Reshaping a nanobody against programmed cell death protein 5

The starting design was a nanobody lying across the helices of programmed cell death protein 5, touching them with all three CDR loops and part of its framework. All structures and binding changes here were computed, not measured in the lab.

Target sequence: MADEELEVLRKQRLAELQAKHGDPGDAAQQEAKQREAEMRNSILAQVLDQSARARLSNLALVKPEKSKTVENYLIQMARYGQLSGKVSEQGLIEILEKVSQQTEKKTTVKFSRRRVMDSDEDDDY

Starting nanobody: EVQLVESGGGLVQPGRSLTLSCAASGFLSDDTVLTWYRQAPGKQRELVAFIILGLTNYADSVKGRFTISRDNAKNSIYLQMNSLRPEDTALYYCAADLDGSYVPDDDYVYWGQGTQVTVSS

Structure prediction before any mutation:
């Protein structure tokens, strides 16, 4: 019982010490994130033409969640061999419009907040 | 964490229609990749359709005949199958990839147990 609690504290303290060594060379976690990002970018470069890729990169600066959804969709399409060629800029625009249509239907929540009697507690907490 | 239960399979004659359902027992975000697979005896498992945030895709063999949809209120995914053929006979599975990332074989992919569809006269 006490030995098990001591082991948990040892693991927490070890993790704390590793975090406090905020060395630029603490590469294990950051390198894994960079490898995943490089893999995603390599796949996207193979499935998007240059104009489409430039547009998606610009979108990632402004609306990163929308960009990631489209990236995930394209990666799944590539994984299952569902692309017959590179996606053009026009093809990307069509995908982006479909995503925007799906998100527009969620903007009506403001009316509901004004009329709910017990609205101090949000259901999504 | 998430459990998936398929239903709606059965024995049908060629040319008929069938609707498969996949009920989820956990929370599925809008970013979850939801997929139907099928596996016929002696064959490799193959993609049928997937959906993410309203974007859909279908295998060439089912385009125009099958439709995937999602009902967020019922926490359910459907596969409407029209114009069924004997080659559609298979065990059909639904799957959920909760983070929608490039890591498709990680612990965040959940599978149902499958529902049998048999198309025979």
């Amino acid at each position: 019982m006490a030995d098990e609690e001591l082991e948990v504290l040892r693991k927490q303290r070890l993790a704390e010490l590793q975090a406090k060594h905020g060395d630029p060379g603490d590469a294990a976690q950051q390198e894994a994130k960079q490898r995943e990002a490089e893999m995603r970018n390599s796949i996207l470069a193979q499935v998007l033409d240059q104009s489409a890729r430039a547009r998606l990169s610009n979108l990632a600066l402004v609306k990163p969640e929308k960009s990631k959804t489209v990236e995930n969709y394209l990666i799944q399409m590539a994984r299952y061999g569902q692309l017959s060629g590179k996606v053009s800029e026009q093809g990307l625009i069509e995908i982006l419009e479909k995503v925007s249509q799906q998100t527009e239907k969620k903007t009506t929540v403001k009316f509901s907040r004004r009329r709910v009697m017990d609205s101090d507690e949000d259901d999504d907490y | 964490e998430v459990q998936l239960v398929e239903s709606g399979g059965g024995l049908v004659q060629p040319g008929r229609s069938l609707t498969l359902s996949c009920a989820a027992s956990g929370f599925l975000s809008d970013d979850t990749v939801l997929t139907w697979y099928r596996q016929a005896p002696g064959k490799q498992r193959e993609l049928v359709a997937f959906i993410i945030l309203g974007l859909t895709n279908y295998a060439d063999s089912v385009k125009g005949r099958f439709t995937i949809s999602r009902d967020n209120a019922k926490n359910s995914i459907y596969l409407q199958m029209n114009s069924l053929r004997p080659e559609d006979t298979a065990l059909y599975y639904c799957a959920a990839d909760l983070d929608g990332s490039y890591v498709p074989d990680d612990d965040y992919v959940y599978w149902g147990q499958g529902t049998q569809v048999t198309v025979s006269s």

Residues are numbered sequentially along each chain, not by an antibody scheme. In the binder's CDR2, Phe50, Ile52 and Leu55 gathered around target Tyr73. Framework residues Tyr37 and Leu47 met target Tyr80, while Tyr102 of CDR3 rested on target Met39, Ile43 and Ile75. Each new design was made from, and compared with, the best design so far.

Design 1 made the replacements I52V/L53A in CDR2. Ile52 had rested against target Thr69 and Tyr73, and Leu53 against target Thr69 and Gln102. Predicted binding improved greatly, and both replacements were kept. The smaller side chains only grazed the target, while binder Asp31 gained a salt bridge to target Lys68 and a backbone hydrogen bond to target Asn72. Trimming CDR2 may have let CDR1 settle against the helix.

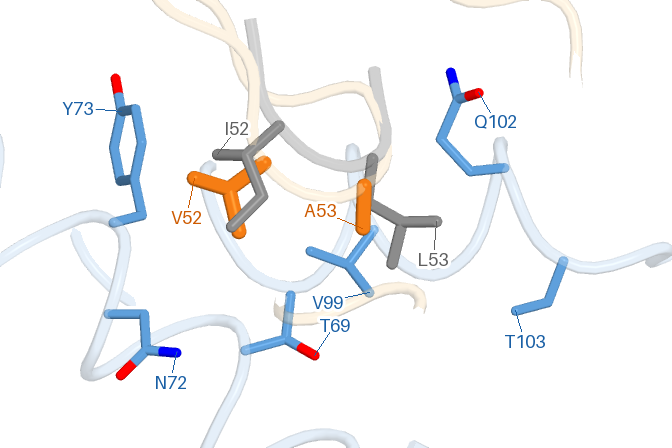
I52V/L53A near target Thr69, Tyr73 and Gln102, with old side chains gray, new ones orange and target residues blue. These views use one predicted model apiece and draw its polar contacts as dashes; the text goes by what most predictions agree on, which may be fewer bonds.

Design 2 put G100S/Y102E into CDR3. Gly100 had brushed target Arg40, Asn72, Ile75 and Gln76, and Tyr102 had leaned on target Ile43, Ile75 and Arg79. Modelled engagement of the target waned, and the pair was dropped. The pose shifted, bringing Ser100 to target Leu17 and leaving Glu102 just within reach of target Lys68. A charged glutamate was probably a poor substitute for a ring lying on two isoleucines.

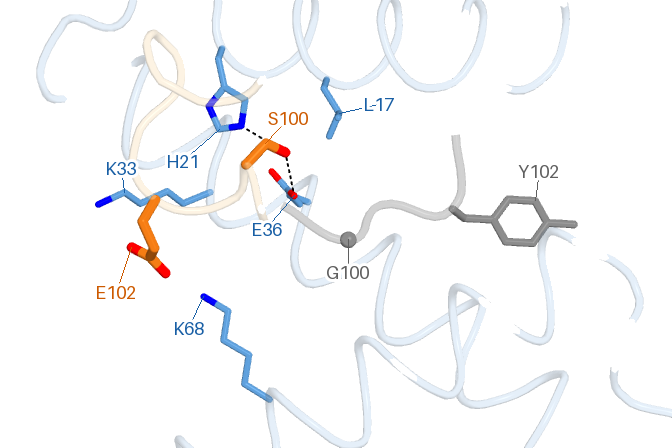
G100S/Y102E with target Leu17, Glu36 and Lys68, the old binder overlaid on the new pose.

Design 3 combined V33S/Y102F. Val33 in CDR1 had touched target Gln76, and Tyr102 had covered target Ile43, Ile75 and Arg79. With these applied, expected binding was sharply reduced, and neither was kept. Both new residues held the old contacts, and Phe102 added target Met39, but binder Asp31 lost its links to target Lys68 and Asn72. A loosened CDR1 may explain the drop.

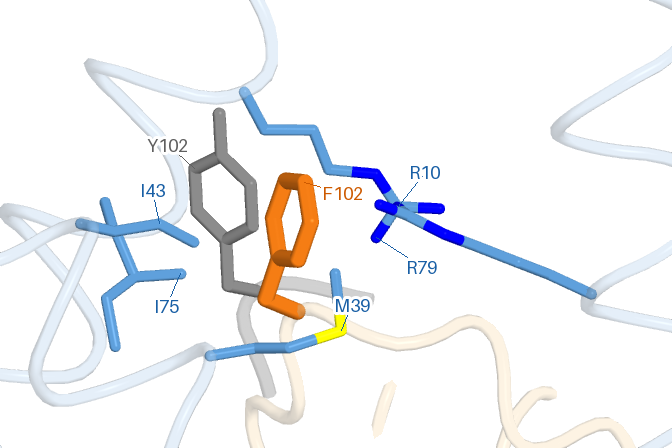
Y102F among target Met39, Ile43, Ile75 and Arg79, the old binder overlaid on the new pose.

Design 4 carried D30K/L55H. Asp30 in CDR1 had skimmed target Thr69, while Leu55 had nestled among target Tyr73, Ile95, Lys98 and Val99. Computed binding worsened greatly, and the design was set aside. It could not be placed reliably, so there were no new contacts to read. Polar histidine may suit that largely hydrophobic pocket poorly, though the charge reversal could also have contributed.

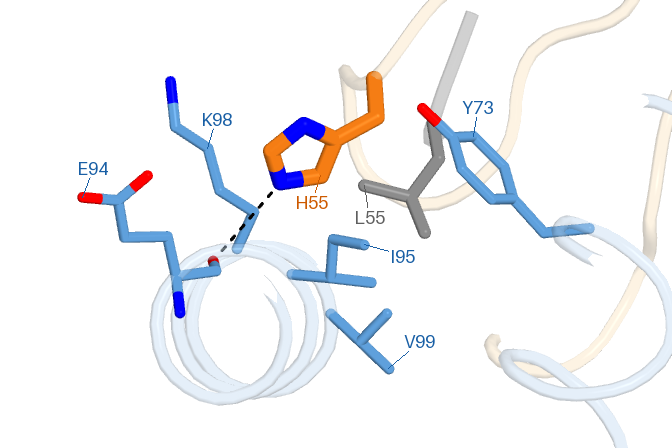
L55H beside target Tyr73, Ile95, Lys98 and Val99.

Design 5 paired Y102F/D107E in CDR3. Tyr102 had sat on target Ile43, Ile75 and Arg79, whereas Asp107 had no consistent partner. Predicted engagement weakened, so the best design so far stood. Phe102 covered the same patch plus target Met39, and Glu107 found no lasting contact, which leaves the loss unexplained.

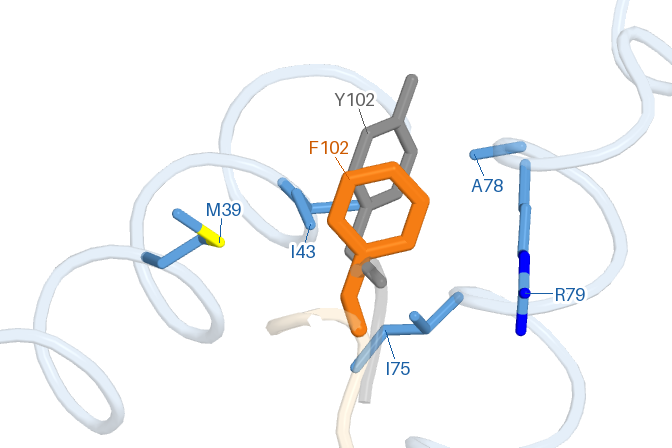
Y102F with target Met39, Ile43, Ile75, Ala78 and Arg79.

Design 6 introduced D99S/P104W, also in CDR3. Asp99 had been close to the similarly charged target Glu36, and Pro104 had lain against target Arg79. With this pair applied, modelled binding was enhanced, and both were carried forward. In a shifted pose, Ser99 hydrogen-bonded to target Arg79. Trp104 took over target Ile43, Ile75 and Arg79 from binder Tyr102, reached target Arg10, Arg13 and Ala78, and hydrogen-bonded to the Ile75 backbone. Relief of charge repulsion, the broad indole ring, or both could have helped.

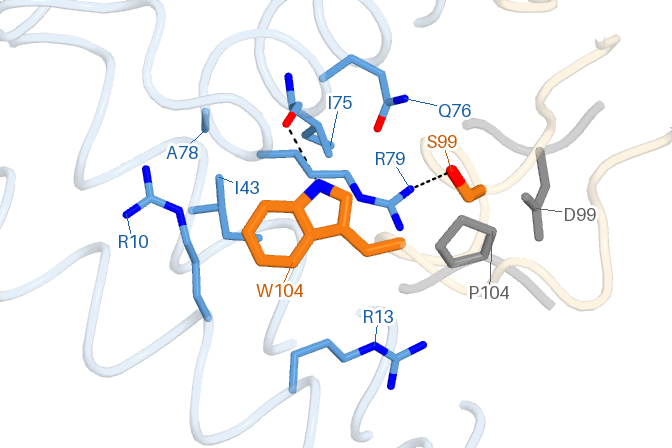
D99S/P104W near target Arg10, Ile43, Ile75 and Arg79, the old binder overlaid on the new pose.

Design 7 applied W104P/D107E. Trp104 had spread over the patch around target Ile75, and Asp107 had by now formed a salt bridge with target Lys20. Predicted binding improved, making this the best design so far. The pose moved again, with Pro104 on target Arg79 and Glu107 only grazing Lys20. Binder Val52 settled on target Thr69, and binder Thr56 and Gly100 gained backbone hydrogen bonds to target Tyr73 and Gln76, respectively. This seating apparently outweighed the tryptophan's extensive contacts.

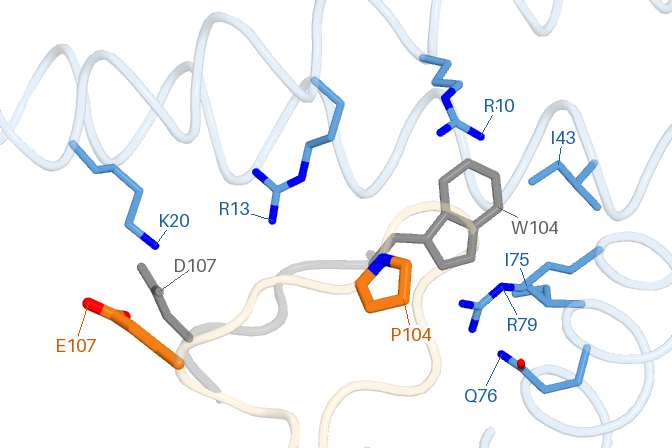
W104P/D107E with target Lys20, Ile43, Ile75 and Arg79.

Design 8 made F50Y/L55H in CDR2. Phe50 had pressed against target Tyr73, Gln76, Met77 and Tyr80, and Leu55 had filled its pocket beside target Ile95 and Val99. Computed engagement fell steeply, and the pair was discarded. No dependable pose emerged. Both replacements put polar groups into packed sites, and the echo of design 4 casts suspicion on His55, although it was never tested alone.

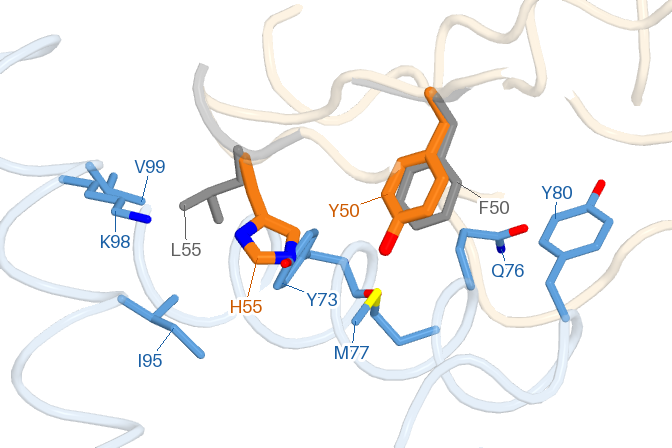
F50Y/L55H overlaid on the earlier pose, with target Tyr73, Met77, Tyr80, Ile95 and Val99.

Design 9 tested A53Y/L55I. Ala53 had lightly touched target Thr69 and Gln102, and Leu55 had contacted target Tyr73, Ile95, Lys98 and Val99. With these in place, expected binding was much reduced, and neither stayed. Tyr53 lay on target Thr69 and hydrogen-bonded to target Asn72, but Ile55 missed Ile95, the pose shifted, and binder Asp31 lost its salt bridge. Bulk at position 53 may have pushed CDR1 away, while isoleucine's different branching may have fitted the pocket less well.

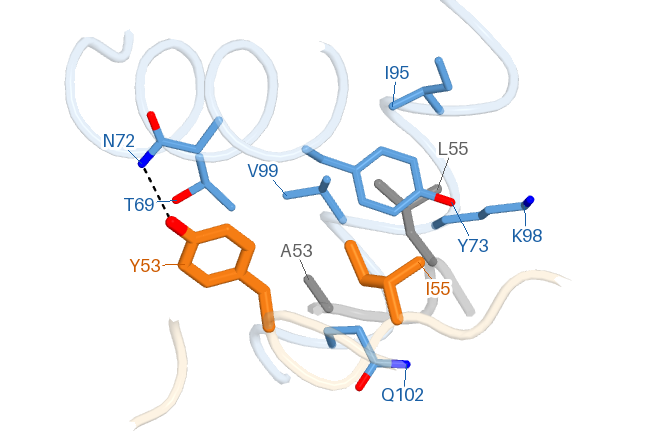
A53Y/L55I near target Thr69, Asn72, Tyr73, Ile95 and Val99.

Design 10 combined A53G/S101R. Ala53 had skimmed target Thr69 and Gln102, while Ser101 in CDR3 had hydrogen-bonded to target Glu36 and, through the backbone, Gln76. Predicted binding worsened, and the pair was dropped. Arg101 formed a salt bridge with Glu36, but the backbone hydrogen bonds to target Gln76 and Tyr73 disappeared. The new charge pair seemingly did not repay those losses.

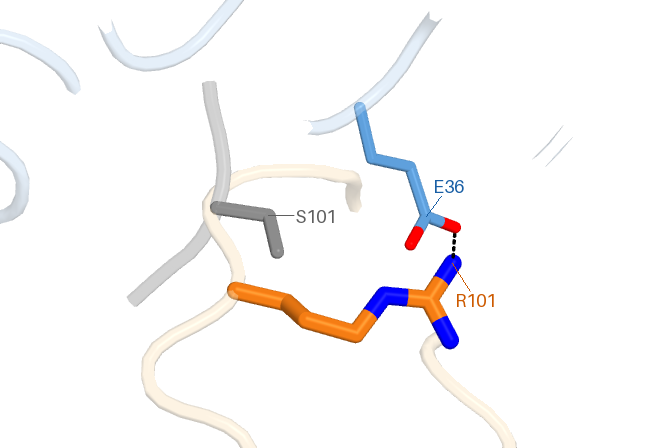
S101R beside target Glu36.

Design 11 carried V52N/E107Y. Val52 had rested on target Thr69 and Tyr73, and Glu107 had scarcely reached target Lys20. Modelled engagement waned drastically, leaving the best design so far in place. The pose was too uncertain to interpret. A polar amide may be unwelcome where valine met an aromatic ring, but the effect of Tyr107 cannot be separated out.

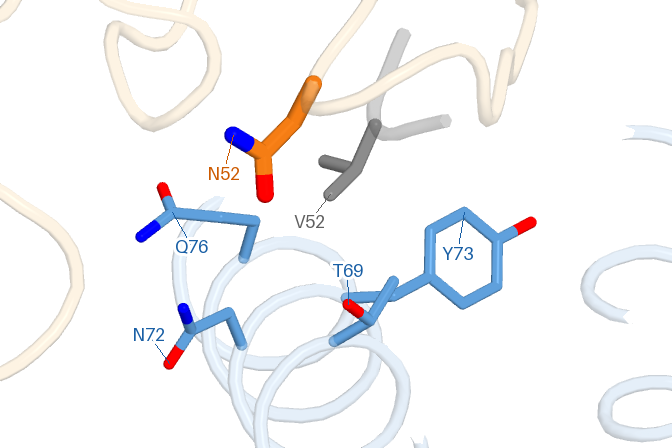
V52N with target Thr69, Asn72, Tyr73 and Gln76.

Design 12 introduced D31S/L98H. Asp31 had lain against target Lys68 and Thr69, with a salt bridge to the lysine and a backbone hydrogen bond to target Asn72. Leu98 in CDR3 had made no regular contact. With both applied, computed binding was enhanced, and they were kept. Ser31 preserved the packing and backbone bond, His98 brushed target Lys68 and Asn72, and binder Thr56 lost its bond to target Tyr73. The salt bridge appeared dispensable, though the contacts do not clearly explain the gain.

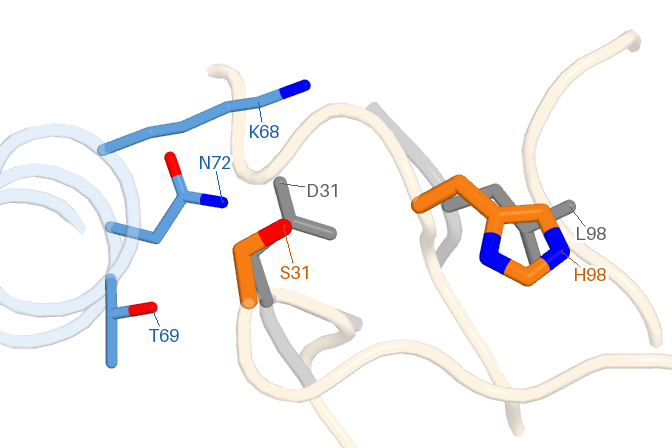
D31S/L98H near target Lys68, Thr69 and Asn72.

Design 13 paired D30L/Y102N. Asp30 had grazed target Thr69 and Thr103, while Tyr102 had covered target Met39, Ile43, Ile75, Ala78 and Arg79. Predicted binding worsened severely, and neither was retained. In a shifted pose, Leu30 met target Glu65, and Asn102 made only glancing contact with target Lys68. As in design 2, losing the ring probably cost CDR3 its hydrophobic anchor.

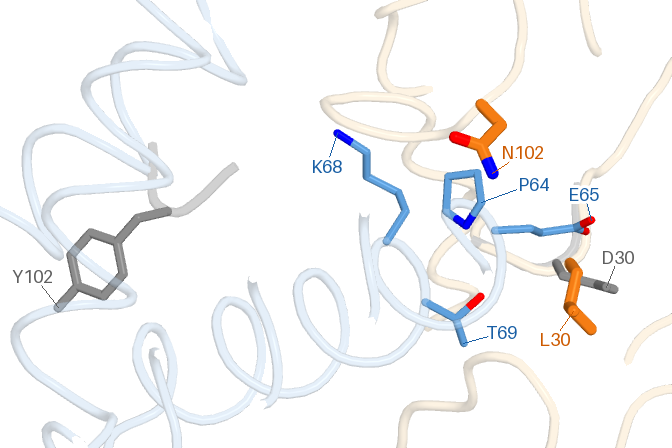
D30L/Y102N with target Glu65, Lys68 and Thr69, the old binder overlaid on the new pose.

Design 14 made A53S/T56I in CDR2. Ala53 had been in light contact with target Thr69, Val99 and Gln102, and Thr56 with target Tyr73. Expected engagement declined, and the design was set aside. Both new residues stayed peripheral. Binder Thr35 gained a hydrogen bond to target Gln76, but binder Gly100 and Ser101 lost theirs, and binder Phe50 left target Tyr80. The cost may therefore have been indirect.

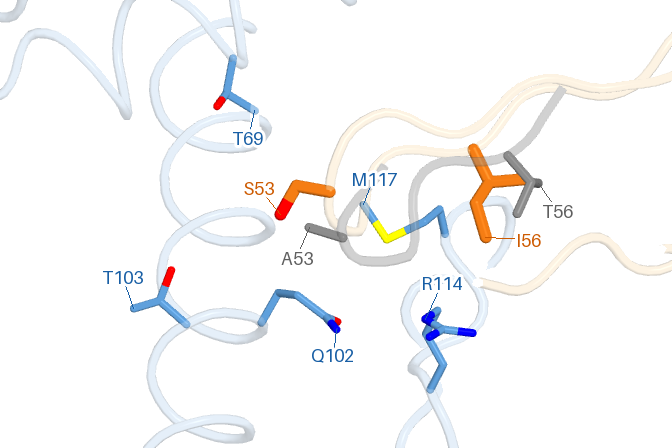
A53S/T56I near target Thr69, Gln102 and Thr103.

Design 15 tested A53G/S99Q. Ala53 had brushed target Thr69, Val99 and Gln102, and Ser99 had skimmed target Arg40, Lys68 and Asn72. With these applied, predicted binding was roughly maintained, and the best design so far stood. Gly53 kept the same light contacts, Gln99 made a backbone hydrogen bond to target Arg40, and binder Tyr102 lost target Met39. Small gains and losses may have cancelled.

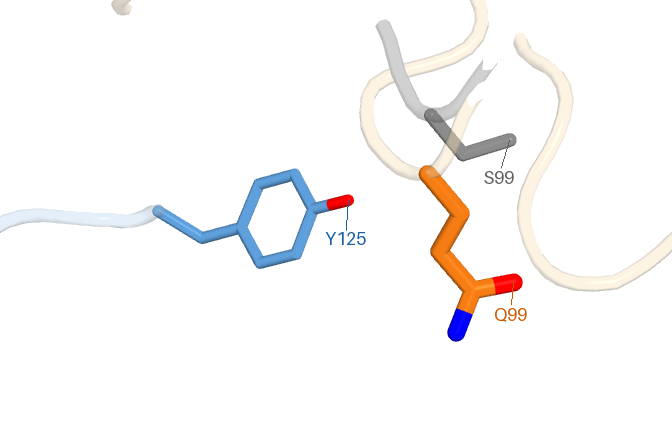
S99Q with target Tyr125.

The best overall was design 12, predicted to bind far better than the start and modelled with a confident interface. It differed from the start by D31S/I52V/L53A/L98H/D99S/D107E.

Final nanobody: EVQLVESGGGLVQPGRSLTLSCAASGFLSDSTVLTWYRQAPGKQRELVAFIVAGLTNYADSVKGRFTISRDNAKNSIYLQMNSLRPEDTALYYCAADHSGSYVPDDEYVYWGQGTQVTVSS

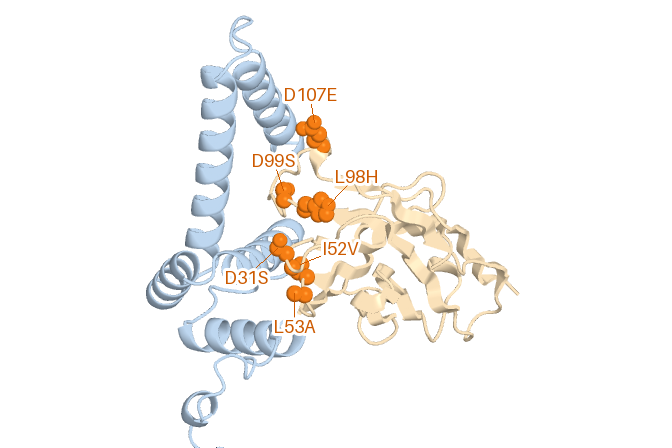
The final complex, with the target pale blue, the binder pale orange and side chains that differ from the start as orange spheres.

Because replacements came in pairs, preferences at single positions are inferences. The predictions favored a hydrophobic CDR2 around target Tyr73, with phenylalanine at binder position 50, valine at 52 and leucine at 55, supported by framework Tyr37 and Leu47 at target Tyr80. They also favored an aromatic ring on target Ile43 and Ile75, supplied in the best design by binder Tyr102.

Around those anchors, small binder residues fared well: alanine at 53, serine at 31, and Gly100 and Ser101 with their backbone bonds to target Gln76. An uncharged residue at 99 seemed to suit the neighborhood of target Glu36. The predictions argued against bulk at binder position 53, more polar side chains at 50, 52 or 55, and trading the ring at 102 for a small polar or acidic group. Even a new salt bridge was no assurance of better predicted binding when backbone contacts were lost along the way.